# A nanobody against a death-on-curing family toxin

The target is a type II toxin-antitoxin system death-on-curing family toxin from an Acidobacteriota bacterium.

Target sequence: MAEFSYVTVAEAMEMHRLLIDEFGGMHGLRDRGLLEAAIYRPQNGYYDDLIHEAAALMESMAKNHAFLDGNKRISFAVTDTFLRLNGQYLEVEPLTAHQFITNAIGKREFRVRQIREWLSGIAQPVRE

Starting nanobody, numbered sequentially along its chain: EVQLVESGGGLVQAGGSLRLSCAASGRTSSIDAMGWFRQAPGKERTFVARIEWESGTTYYADSVKGRFTISRDNAKNTVYLQMNSLKPEDTAIYYCAAYTVLSEFLVRFYWGQGTQVTVSS

None of these binders has been made or tested, so every structure and outcome is a prediction.

## CDR3 and the target's helices

Trial 1 makes two CDR3 replacements, V107W and R108V, and predicted binding is weaker than for the starting design. In that design, Val107 rests against target Leu19, while Arg108 forms a salt bridge with target Asp80 and a hydrogen bond to the backbone of target Leu90. The variant has no reliable bound structure. The bulk of tryptophan or the loss of arginine's polar bonds could be responsible, and neither replacement is kept.

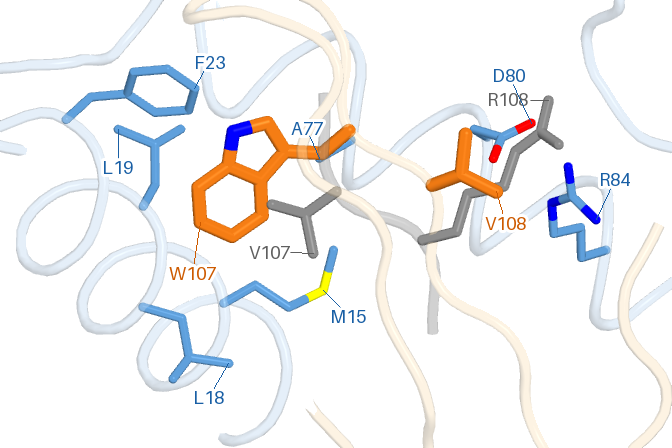
V107W and R108V, with old side chains in gray, new ones in orange, and target residues including Leu19, Asp80 and Arg84 in blue. Here and below, any dashes link polar atoms that lie close in one sampled model; the description keeps to bonds found in a majority of the models.

Trial 2 applies V101F and F105G to the starting design. Computed binding goes up sharply. Val101 reaches only target Phe23, whereas the larger Phe101 ring lies against target Leu18, Glu22 and Phe23. Gly105 gives up the old ring's packing on target Arg73 and His98 and only grazes the surface, while neighbouring binder Glu104 gains contact with target Leu95 and His98. Broader nonpolar coverage and a loop freer to settle are both plausible causes. The pair is carried forward in the best design so far.

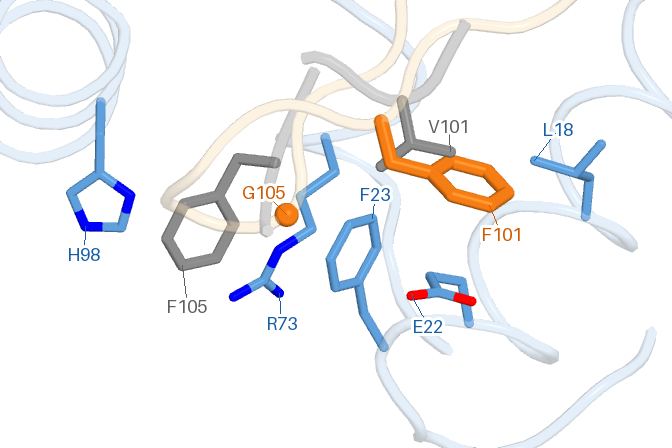
V101F and F105G beside target Leu18, Glu22, Phe23, Arg73 and His98.

Trial 3 combines F101N with R108Y and is predicted to be very harmful. It removes both the ring that covers target Leu18 and Phe23 and the salt bridge to target Asp80. A small polar amide is probably a poor substitute on that nonpolar patch, but the variant cannot be placed with confidence, and the tyrosine may also contribute. Both are dropped.

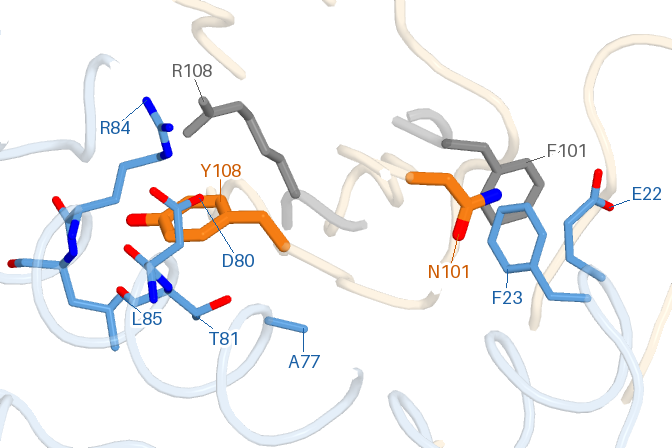
F101N and R108Y laid onto the earlier design's pose, near target Glu22, Phe23, Asp80 and Arg84.

Trial 4 introduces L106I, V107L and F109Y, and predicted binding is much stronger. Ile106 keeps leucine's contacts with target Phe76 and Pro94 but leaves target Arg73. Where Val107 touches target Leu18 and Leu19, the longer Leu107 meets target Met15, Leu19 and Ala77, suggesting a better fill of the nonpolar space between helices. Tyr109 sits on target Met15 and Thr81, as phenylalanine does. In the binder's framework, Arg45 gains a hydrogen bond to the backbone of target Tyr6, while Phe37 and Phe47 lose contact with target Glu14. All three replacements join the best design so far, though this trial cannot divide the credit.

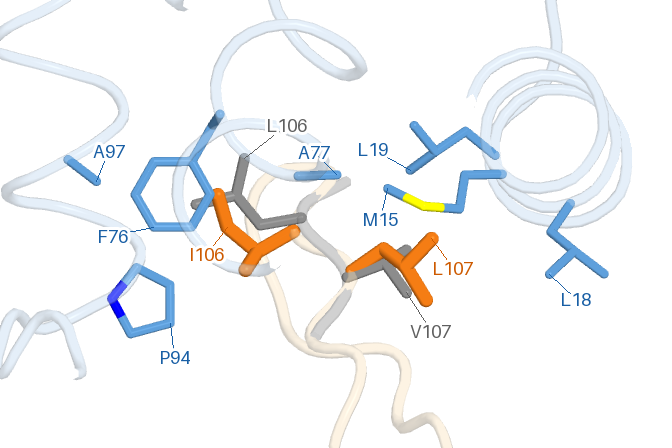
L106I and V107L among target Met15, Leu19, Phe76, Ala77 and Pro94.

## The patches around target Phe76 and Leu18

Trial 5 makes the single replacement I106R. Computed binding goes down steeply. Ile106 lies against target Phe76 and Pro94, and with arginine there no dependable complex emerges. The likely reason is that these nonpolar rings suit a compact hydrocarbon side chain better than a long, charged one that is costly to take out of water. Ile106 stays.

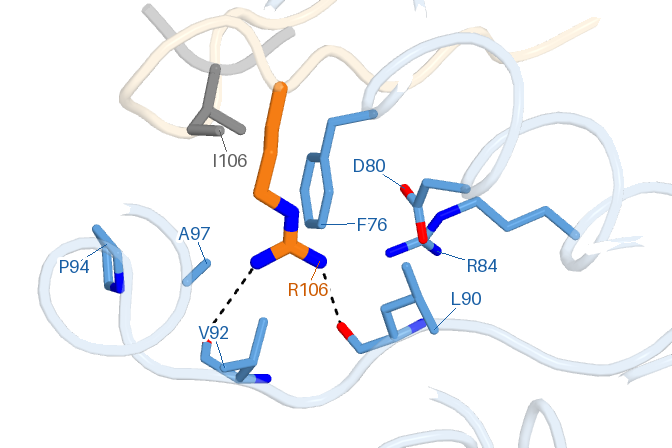
I106R with target Phe76, Asp80, Arg84 and Pro94.

Trial 6 pairs Y99K with F101S, and predicted binding is far weaker. In the best design so far, Tyr99 and Phe101 both touch target Leu18, with Phe101 extending to target Glu22 and Phe23. Lysine and serine would presumably cover this surface poorly, although the variant's position is too uncertain to show it. Both rings are retained.

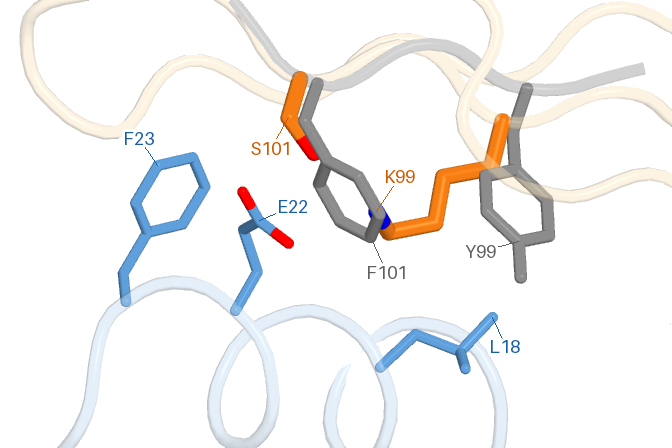
Y99K and F101S next to target Leu18, Glu22 and Phe23.

Trial 7 brings together R50Y in CDR2 and R108E and Y109V in CDR3, a set predicted to be highly harmful. Beforehand, Arg50 and Arg108 form salt bridges with target Glu14 and Asp80 respectively, and Tyr109 rests on target Met15 and Thr81. No trustworthy pose is found afterwards. Lost charge pairs, repulsion between Glu108 and target Asp80, and the missing ring at 109 are all possible causes. The set is discarded.

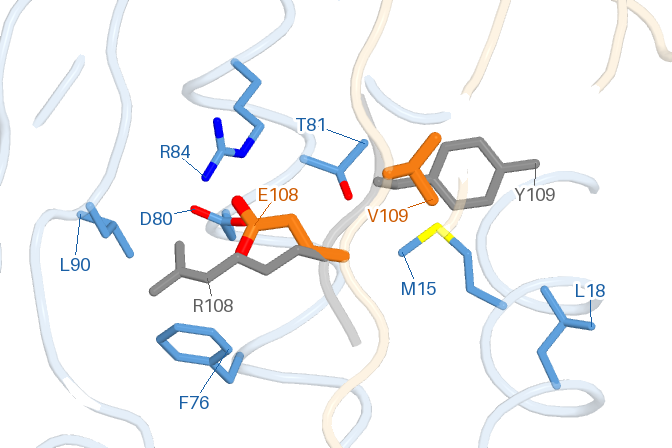
R108E and Y109V laid onto the earlier design's pose, with target Met15, Asp80, Thr81 and Arg84.

## The surface around target Met15

Trial 8 tests F101D, S103P and Y109V, and computed binding goes down by a wide margin. Asp101 holds no lasting contact where phenylalanine covers target Leu18, Glu22 and Phe23, perhaps because it is short and shares the glutamate's charge. Ser103 brushes target Pro94, whereas Pro103 brushes target Glu22. Binder Leu102 and Glu104 also lose their packing on target Pro94, Leu95 and His98, which suggests a shifted loop. Val109 still touches target Met15 and Thr81, though that does not show it is harmless. None of the three is kept.

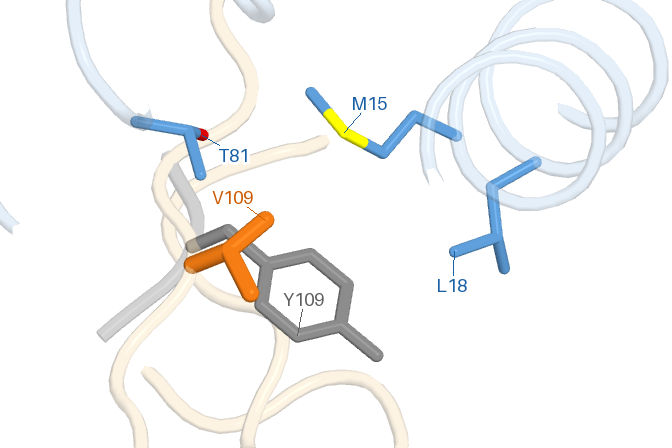
Y109V beside target Met15, Leu18 and Thr81.

Trial 9 makes L107V and Y110L. Predicted binding is much weaker. The replacements shorten the side chain that spans target Met15, Leu19 and Ala77, and remove the ring that lies against target Arg84. Aromatic rings often pair well with arginine, so either loss could matter, and there is no reliable structure of the variant to consult. Leu107 and Tyr110 remain.

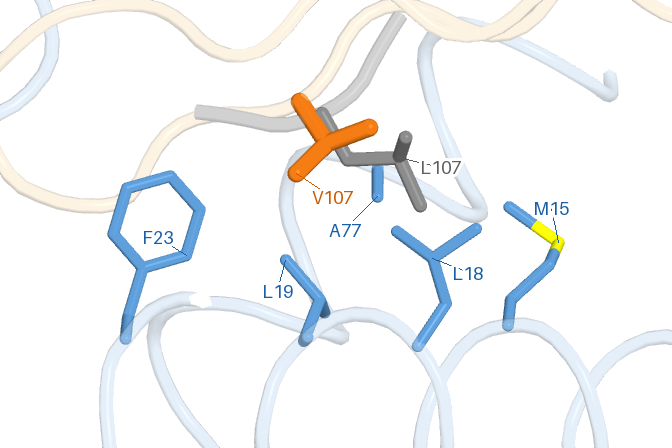
L107V among target Met15, Leu18, Leu19, Phe23 and Ala77.

Trial 10, with E104I and Y109F, is predicted to be very harmful. Glu104 lies along target Pro94, Leu95 and His98 in the best design so far, and Tyr109 on target Met15 and Thr81. The variant's contacts cannot be assigned with confidence, leaving open whether the branched isoleucine, the missing hydroxyl or both are responsible. The pair is set aside.

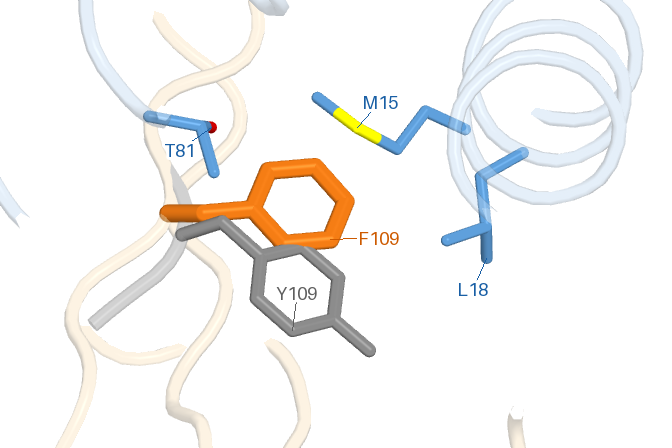
Y109F with target Met15, Leu18 and Thr81.

Trial 11 takes Y109F alone, and computed binding goes down sharply. Phe109 touches target Met15 and Thr81 just as tyrosine does. Some framework contacts shift, with binder Arg45 packing against target Glu11 instead of Leu85, but the contacts do not explain so large a loss. The result does isolate the hydroxyl as important in this design, suggesting that it contributes to the gain in trial 4 and that its removal could account for trial 10. Tyr109 is kept.

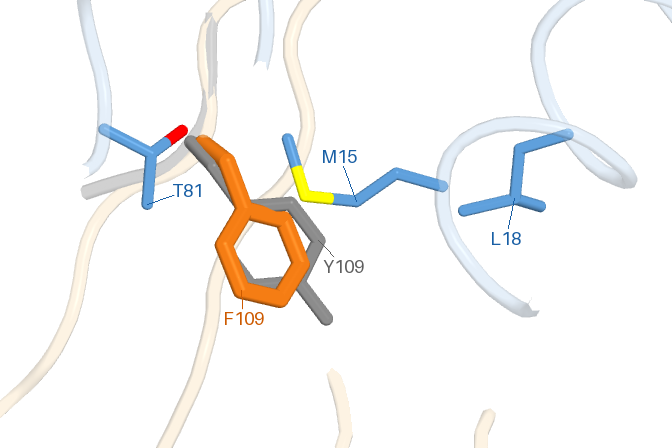
The Y109F replacement near target Met15, Leu18 and Thr81.

## CDR3 between target Phe23 and Arg84

Trial 12 combines F101Y and R108N, and predicted binding is far weaker. Tyrosine adds a polar group to the ring on target Leu18, Glu22 and Phe23. Asparagine replaces an arginine that pairs with target Asp80 and hydrogen bonds to the backbone of target Leu90 and Val92. The variant has no convincing placement, and neither replacement can be blamed alone. Both are dropped.

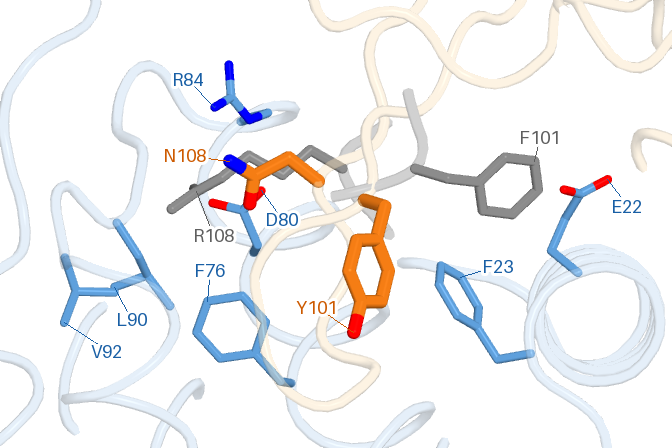
F101Y and R108N with target Glu22, Phe23, Asp80, Arg84, Leu90 and Val92.

Trial 13 introduces Y99T, I106H and L107I, which together are predicted to be strongly harmful. The outgoing side chains all cover nonpolar target residues: Tyr99 meets Leu18, Ile106 meets Phe76 and Pro94, and Leu107 meets Met15, Leu19 and Ala77. Changing size, polarity and branching at once may spoil this fit, though the new arrangement is too uncertain to confirm that. The best design so far is unchanged.

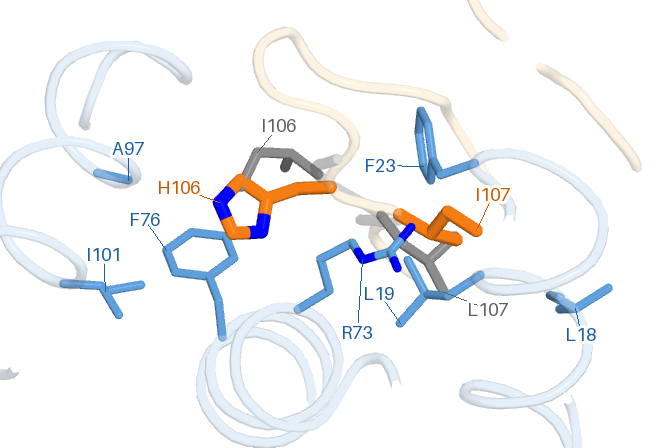
I106H and L107I laid onto the earlier design's pose, near target Leu18, Leu19, Phe23, Arg73 and Phe76.

Trial 14 makes the single replacement R108I. Computed binding goes up. Arg108 has its salt bridge to target Asp80 and its backbone hydrogen bonds, but it also sits close to the positive charge of target Arg84. Ile108 gives up those bonds and packs against that arginine. Elsewhere, binder Glu104 loses contact with target His98, and binder Tyr109 with target Thr81. Relief of charge repulsion, together with the new packing, may outweigh these losses. Valine, tyrosine, glutamate and asparagine also remove the positive charge at 108, but each appears only alongside other replacements, so their own effects are unknown. Ile108 enters the best design so far.

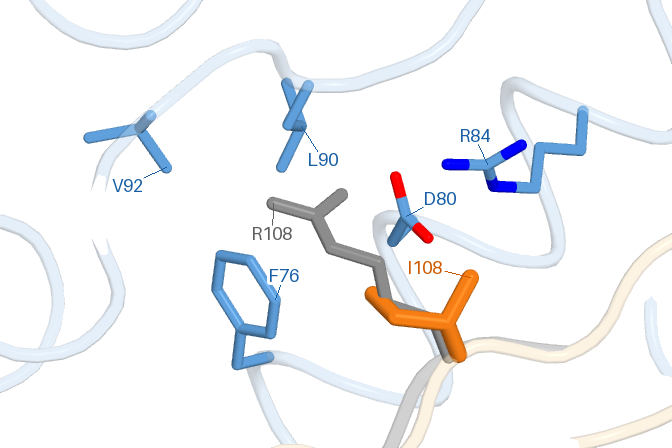
R108I among target Phe76, Asp80, Arg84, Leu90 and Val92.

Trial 15 pairs E104H with Y110Q, and predicted binding is much weaker. Before the change, Glu104 rests on target Pro94 and Leu95, and Tyr110 on target Arg84. After it, no reliable complex is obtained. As in trial 9, losing the ring at 110 accompanies a large drop, but a second replacement again obscures the cause. Neither is kept.

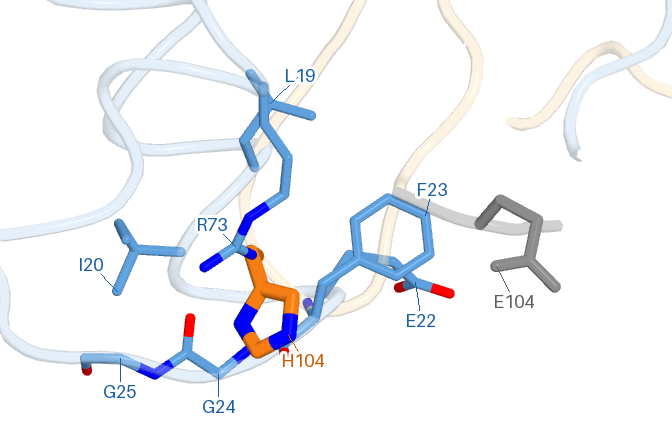
E104H laid onto the earlier design's pose, near target Leu19, Glu22, Phe23 and Arg73.

## The whole interface

The best design overall comes from trial 14 and carries V101F, F105G, L106I, V107L, R108I and F109Y. Its predicted binding is much stronger than that of the starting design, and its interface is modelled with confidence.

Final sequence: EVQLVESGGGLVQAGGSLRLSCAASGRTSSIDAMGWFRQAPGKERTFVARIEWESGTTYYADSVKGRFTISRDNAKNTVYLQMNSLKPEDTAIYYCAAYTFLSEGILIYYWGQGTQVTVSS

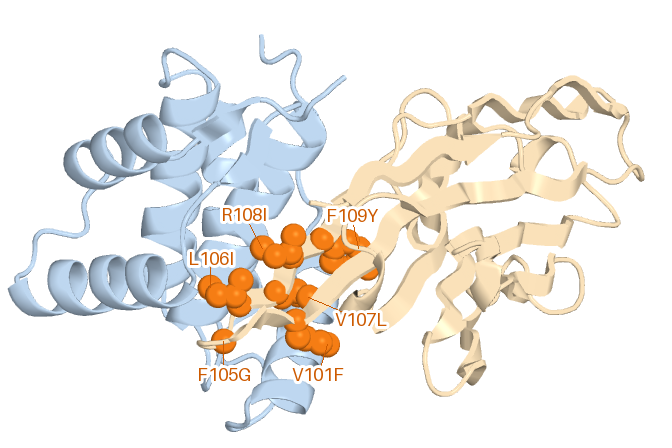
The final complex, with the target in pale blue, the binder in pale orange, and side chains that differ from the start as orange spheres.

The predictions favor a CDR3 that covers the target's helices with aromatic and aliphatic side chains. Single replacements give the clearest evidence: isoleucine over arginine at binder position 106, against target Phe76 and Pro94; isoleucine over arginine at 108, beside target Arg84; and tyrosine over phenylalanine at 109, on target Met15. Grouped replacements support Phe101 across target Leu18, Glu22 and Phe23, glycine at 105, and Leu107 among target Met15, Leu19 and Ala77.

The favored design also keeps Tyr99 on target Leu18, Glu104 on target Pro94 and Leu95, and Tyr110 on target Arg84, along with salt bridges from binder Glu1, Arg45 and Arg50 to target Arg84, Glu11 and Glu14 respectively. None of these is tested alone. The predictions argue against arginine at 106, against removing the hydroxyl at 109 and, less directly, against small polar or acidic residues at 101. Beside target Arg84, they favor nonpolar packing over a salt bridge that brings like charges together.